The target is an HPt (histidine-containing phosphotransfer) domain-containing protein from Lachnospiraceae.

Target sequence: MSELLDKCKAYGADVTGAMERFMDDEELYEMCLEQFADDPGFAGLEKAVGEKQYKEAFEHAHALKGVAGNLGLTPLFEAVCELVEPLRAEDYSNIDAEYARIEEERERLNKLIGR

Starting nanobody, numbered sequentially along its chain: EVQLVESGGGQVETGGSLRLSCQASGSTSSIKLTAWFRQRPGKEREFVATIDAGTNKPTYGSSVKGRFTISRDNAKSTVYLQMNSLKPEDTAVYYCYAFTNSGVSWGQGTQVTVSS

Every structure and every effect on binding described here is computed, and none is measured.

We begin with T50I and F99H in the nanobody, which together reduce predicted binding. Phe99, in CDR3, lies against the target's Phe22, Cys32, Val67, Asn70 and Leu71, while Thr50, in CDR2, only grazes target Leu28 and Met31. The variant cannot be placed reliably. Histidine may be too polar for that mostly hydrophobic patch, though either mutation could be responsible.

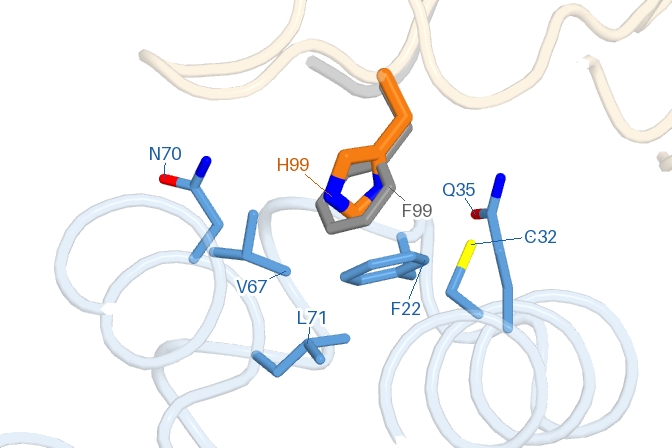
F99H overlaid on the earlier pose near target Phe22, Cys32 and Val67, with the old side chain gray, the new one orange and target residues blue. Dashes in these pictures mark polar contacts in a single prediction; a bond that most other predictions lack is treated as absent in the text.

Combining P58L, F99W and N101R is predicted to be deleterious. Pro58 has no stable contact, and Asn101 just brushes the target around Ala63 and Val67. Tryptophan and arginine add bulk that might crowd CDR3, but the pose is too uncertain to tell.

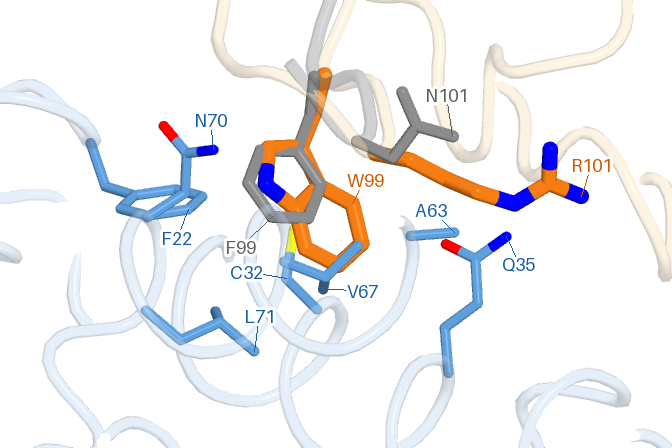
F99W and N101R with target Phe22, Ala63, Val67 and Asn70.

F99Y alone ranks lower and leaves no dependable pose. The only addition is a hydroxyl, which this version of the nanobody apparently struggles to accommodate at the hydrophobic patch.

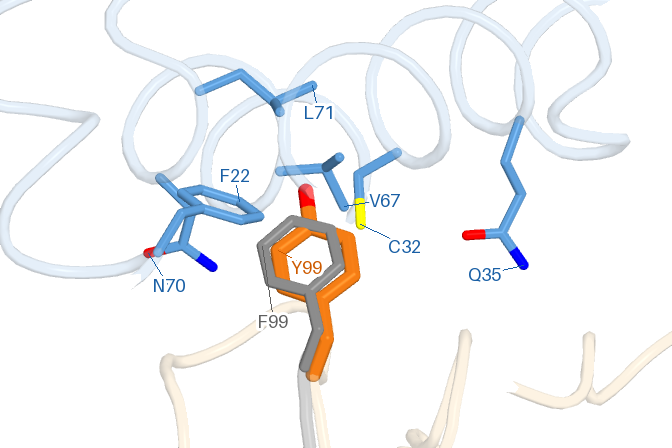
F99Y with target Phe22, Cys32, Val67 and Leu71.

The pair T50L and Y97Q is predicted to diminish binding, so the starting design remains the running best. Tyr97, in CDR3, hydrogen-bonds to the backbone of target Arg21 and leans on target Leu28. Glutamine can hydrogen-bond but has no ring to offer the leucine. With the placement unclear, the blame cannot be divided.

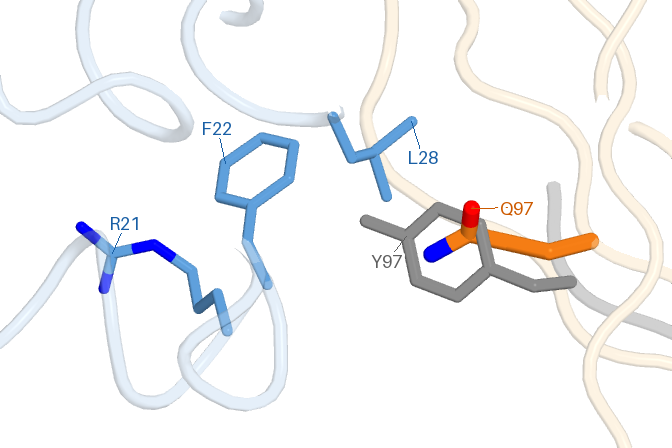
Y97Q with target Arg21, Phe22 and Leu28.

With G54L, predicted binding is improved. Gly54, in CDR2, has no lasting contact, whereas leucine reaches the nonpolar ring of target Pro40. Nearby, the nanobody's Asp52 gains a hydrogen bond to target Gln35. The leucine seems to give this loop a foothold, and the variant becomes the running best.

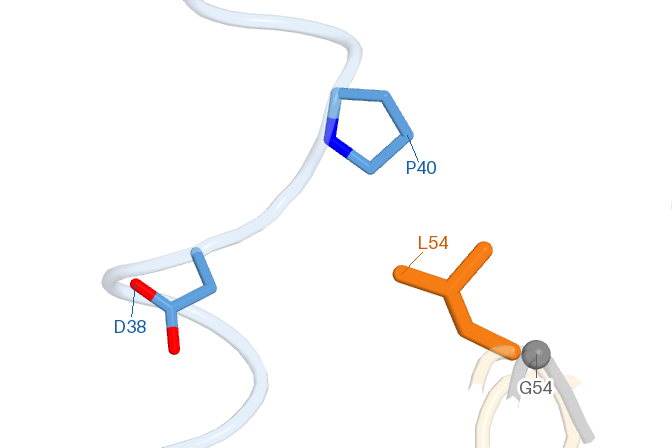
G54L with target Asp38 and Pro40.

Next come L54F, Y97D and G103N, and the variant ranks far lower, with no trustworthy pose. It alters the residue touching target Pro40, puts a charge where Tyr97 meets target Leu28, and enlarges a glycine that skims target Asn70. Any of these could contribute.

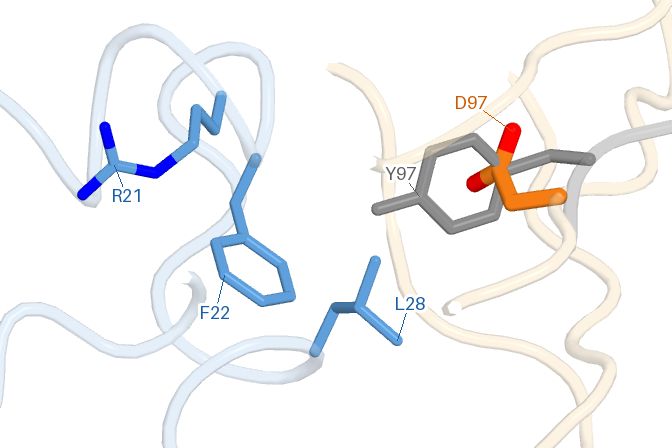
Y97D with target Arg21, Phe22 and Leu28.

Y97R by itself is predicted to be strongly deleterious, and the pose again becomes uncertain. This isolates position 97. Arginine replaces an aromatic ring with a flexible, charged chain, probably a poor partner for target Leu28.

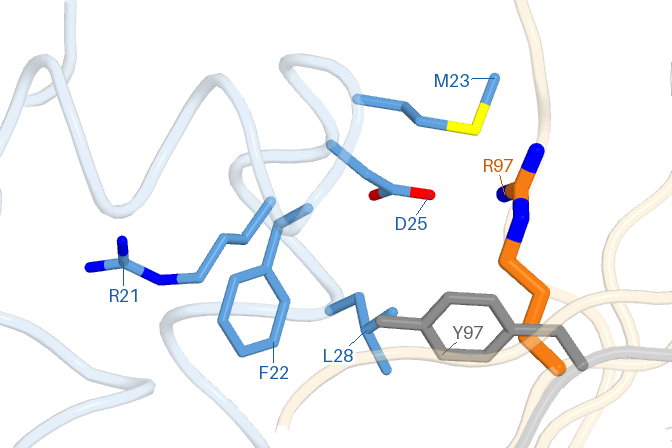
Y97R with target Arg21, Asp25 and Leu28.

F99Y together with N101T is predicted to boost binding, and both join the running best. Tyr99 keeps target Phe22, Cys32 and Asn70 but gives up Val67 and Leu71. Thr101 retains asparagine's contact with target Ala63 and adds Val67, which suits its methyl group. Since F99Y alone ranked lower earlier, its effect may depend on Thr101, Leu54 or both.

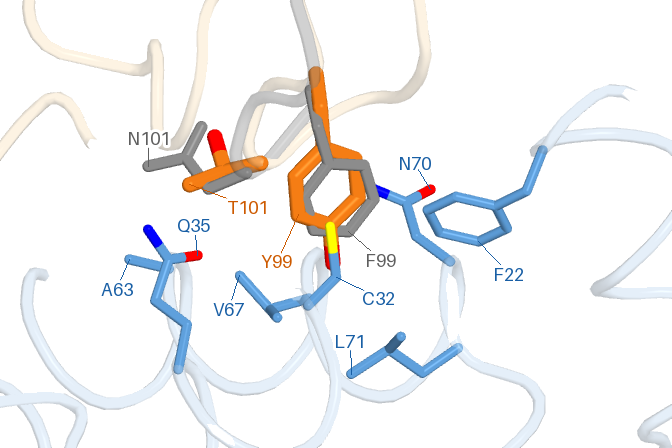
F99Y and N101T with target Phe22, Cys32, Ala63 and Val67.

Y99F with T101R ranks lower. Phenylalanine recovers target Val67 and Leu71, while Arg101 still touches target Ala63 and Val67 and adds a backbone hydrogen bond to Asn70. These richer contacts do not explain the decline.

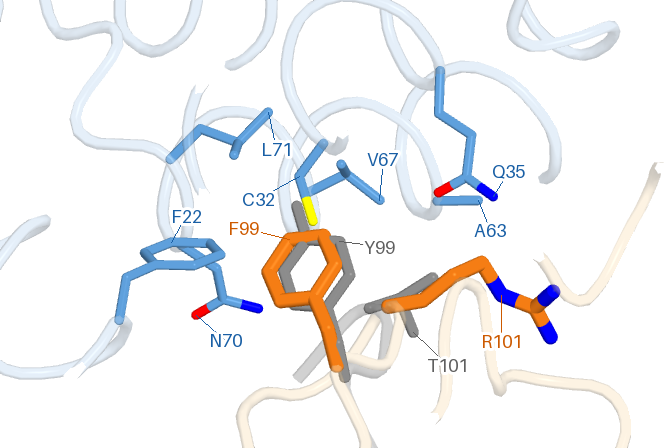
Y99F and T101R with target Ala63, Val67, Asn70 and Leu71.

For T50P and T100S, predicted binding is reduced. Pro50 meets target Met31 more fully than threonine does, and Ser100 preserves the backbone hydrogen bond to target Asn70. Other contacts appear too, so the cost may lie inside the nanobody, perhaps in proline's constraint on the backbone.

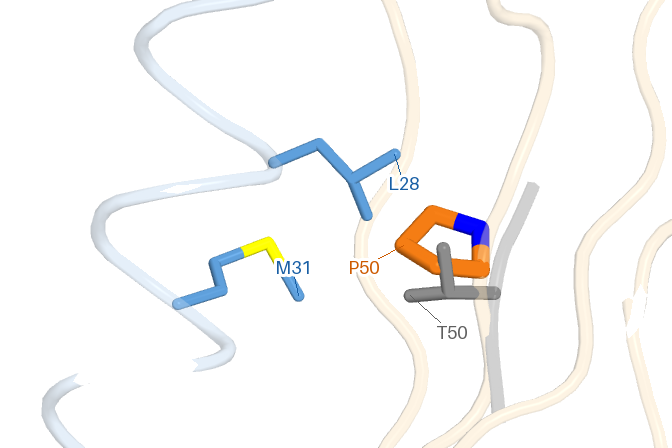
T50P with target Leu28 and Met31.

Introducing L54Y and Y99Q is predicted to diminish binding greatly. The first puts a larger ring where leucine meets target Pro40, and the second removes the ring lying on target Phe22 and Cys32. Losing that aromatic surface is a plausible cause, although no credible pose emerges to check.

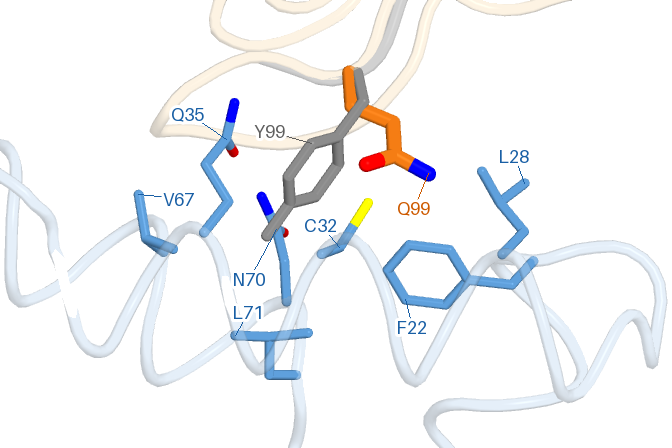
Y99Q overlaid on the earlier pose near target Phe22, Leu28 and Cys32.

The combination P58L, T101G and V104H is predicted to be beneficial, and all three are carried forward. Leu58, like the proline, stays clear of the target. Val104 only brushes target Arg21, but His104 rests against target Phe22 and Asn70 and hydrogen-bonds to the latter, a good match for a polar ring. Gly101 trades threonine's packing for a backbone hydrogen bond to target Asn70, and Ser102 now meets target Gly66.

Meanwhile, Tyr99 and Thr100 let go of target Asn70, and Tyr97 loses its bond to target Arg21. CDR3 appears to have rearranged its grip, and no single mutation can take the credit.

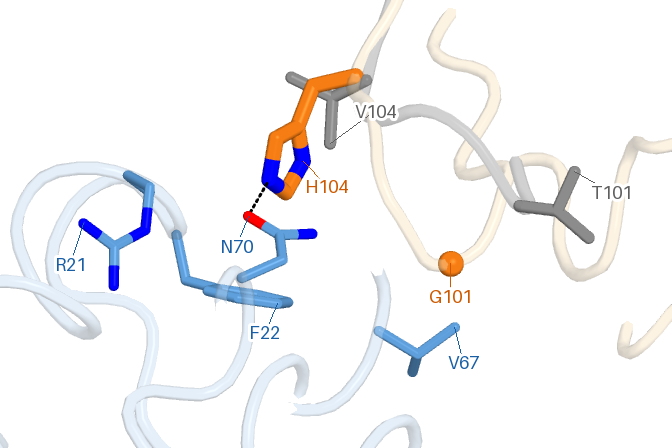
T101G and V104H near target Phe22, Val67 and Asn70, with the old binder overlaid on the new pose.

T55N leaves predicted binding essentially unchanged and is not kept. Neither small polar side chain makes a stable target contact from this CDR2 position.

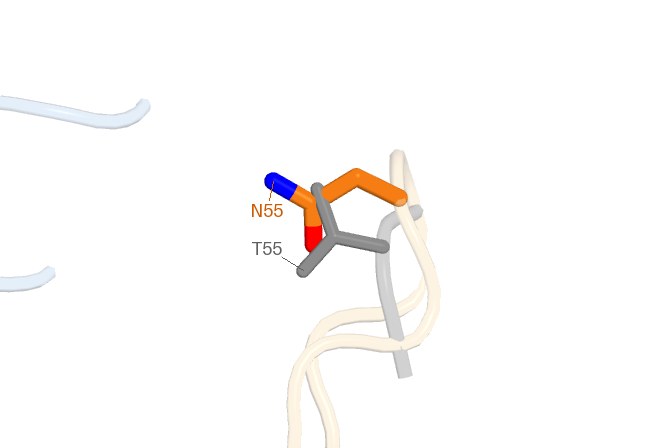
T55N, with no target residue close enough to draw.

With K32L, Y99F and G101R, predicted binding is sharply reduced. Lys32, in CDR1, forms a salt bridge with target Asp39, and touches target Gln35 with a backbone hydrogen bond as well. Leucine gives these up and touches target Val67. Arg101 takes over the salt bridge and Phe99 widens its hydrophobic contacts, but His104 loses target Asn70 and Ser102 loses target Gly66. The new contacts seem a poor exchange for the old.

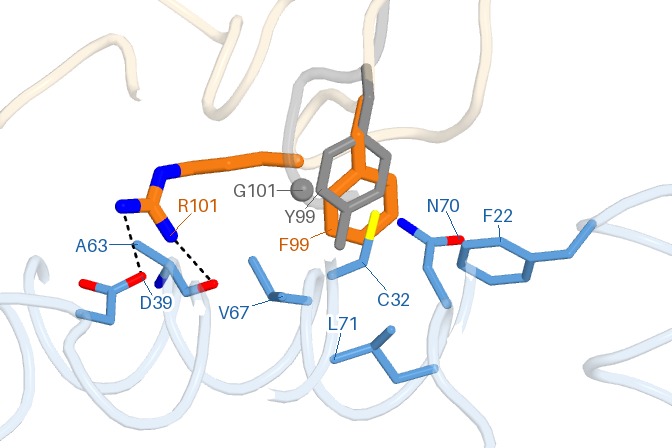
Y99F and G101R with target Asp39, Val67, Asn70 and Leu71.

K32S plus H104M ranks much lower, with the nanobody's position unresolved. Serine cannot form the salt bridge with target Asp39, and methionine cannot reproduce histidine's hydrogen bond to target Asn70. Either loss could matter.

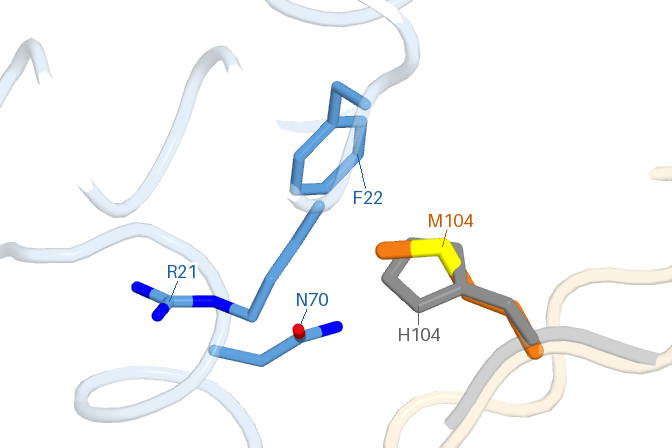
H104M overlaid on the earlier pose near target Arg21, Phe22 and Asn70.

Pairing K32N with S102K is predicted to be highly deleterious. Asn32 keeps the backbone bond to target Gln35 but loses the salt bridge. Lys102 adds target Ala63 to its Gly66 contact, while His104 loosens against target Asn70 and Trp106 leaves target Met23. Each variant lacking Lys32 has fallen steeply, suggesting that its charge matters here, though it is never changed alone.

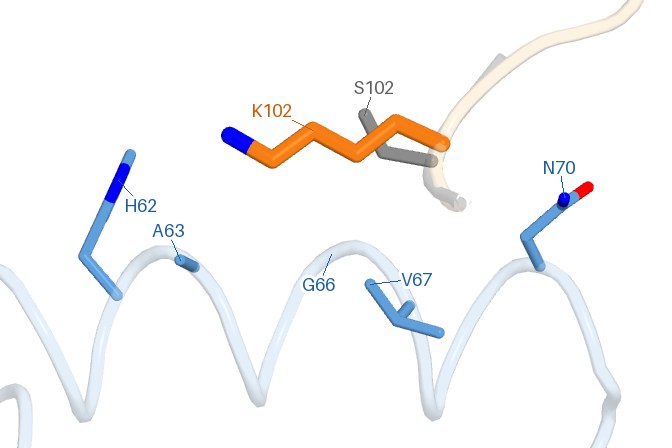
S102K with target Ala63, Gly66 and Asn70.

A53L with T55N ranks higher and becomes the running best. Leu53 only skims target Gln35, which the alanine did not steadily touch, and Asn55 still makes no stable contact. However, their neighbors Asp52 and Leu54 now nestle against target Gln35, although Trp106 loses target Met23. Because T55N alone is neutral, Leu53 is the likelier cause, perhaps by shaping CDR2.

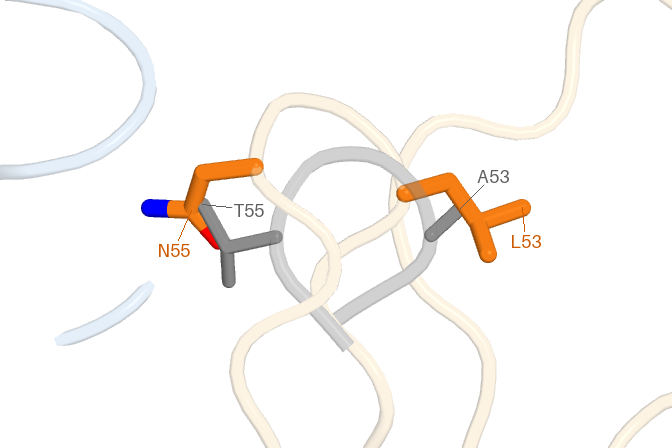
A53L and T55N, with no target residue close enough to draw.

L54V and Y99E are predicted to diminish binding severely, leaving no reliable pose. Valine shortens a side chain that spans target Gln35, Asp38 and Pro40. Glutamate brings a charge to target Phe22 and Cys32, where an aromatic ring presumably fits better.

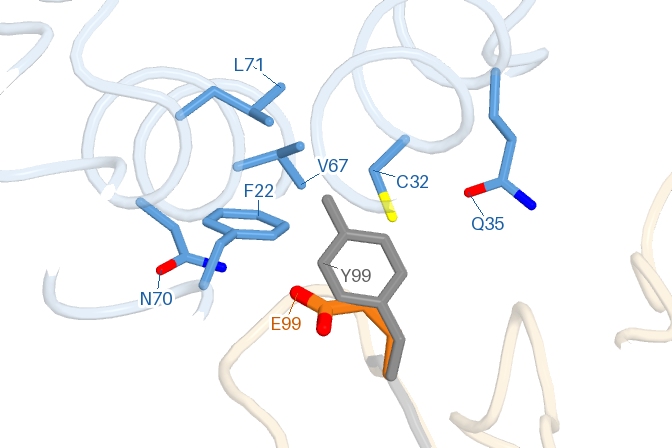
Y99E overlaid on the earlier pose near target Phe22, Cys32 and Val67.

The overall best design carries A53L, G54L, T55N, P58L, F99Y, N101G and V104H. It ranks far higher than the start, and its interface is predicted with confidence.

Final sequence: EVQLVESGGGQVETGGSLRLSCQASGSTSSIKLTAWFRQRPGKEREFVATIDLLNNKLTYGSSVKGRFTISRDNAKSTVYLQMNSLKPEDTAVYYCYAYTGSGHSWGQGTQVTVSS

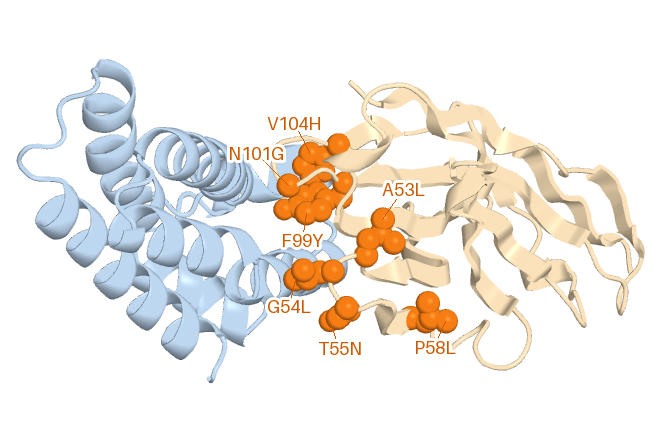
The final complex, with the target pale blue, the nanobody pale orange and side chains that differ from the start as orange spheres.

So what does this target want? The predictions favor aromatic side chains on its largely helical, hydrophobic face: Tyr97 on target Leu28, and Tyr99 on target Phe22 and Cys32. The nanobody's Phe37, Phe47, Thr50 and Thr59 complete the contact along target Glu27, Leu28 and Met31. In CDR2, they favor leucine at 54 reaching target Pro40, with Leu53 beside it and Asp52 hydrogen-bonding to target Gln35. They also favor a positive Lys32 facing target Asp39, and a small Gly101 and a polar-ringed His104 that both hydrogen-bond to target Asn70.

The predictions argue against charged or nonaromatic residues at 97 and 99, replacing Lys32 or Thr50, and arginine at 101, although most of that evidence comes from combined mutations. Extra contacts alone are a poor guide, since several variants that gain them are predicted to bind less well.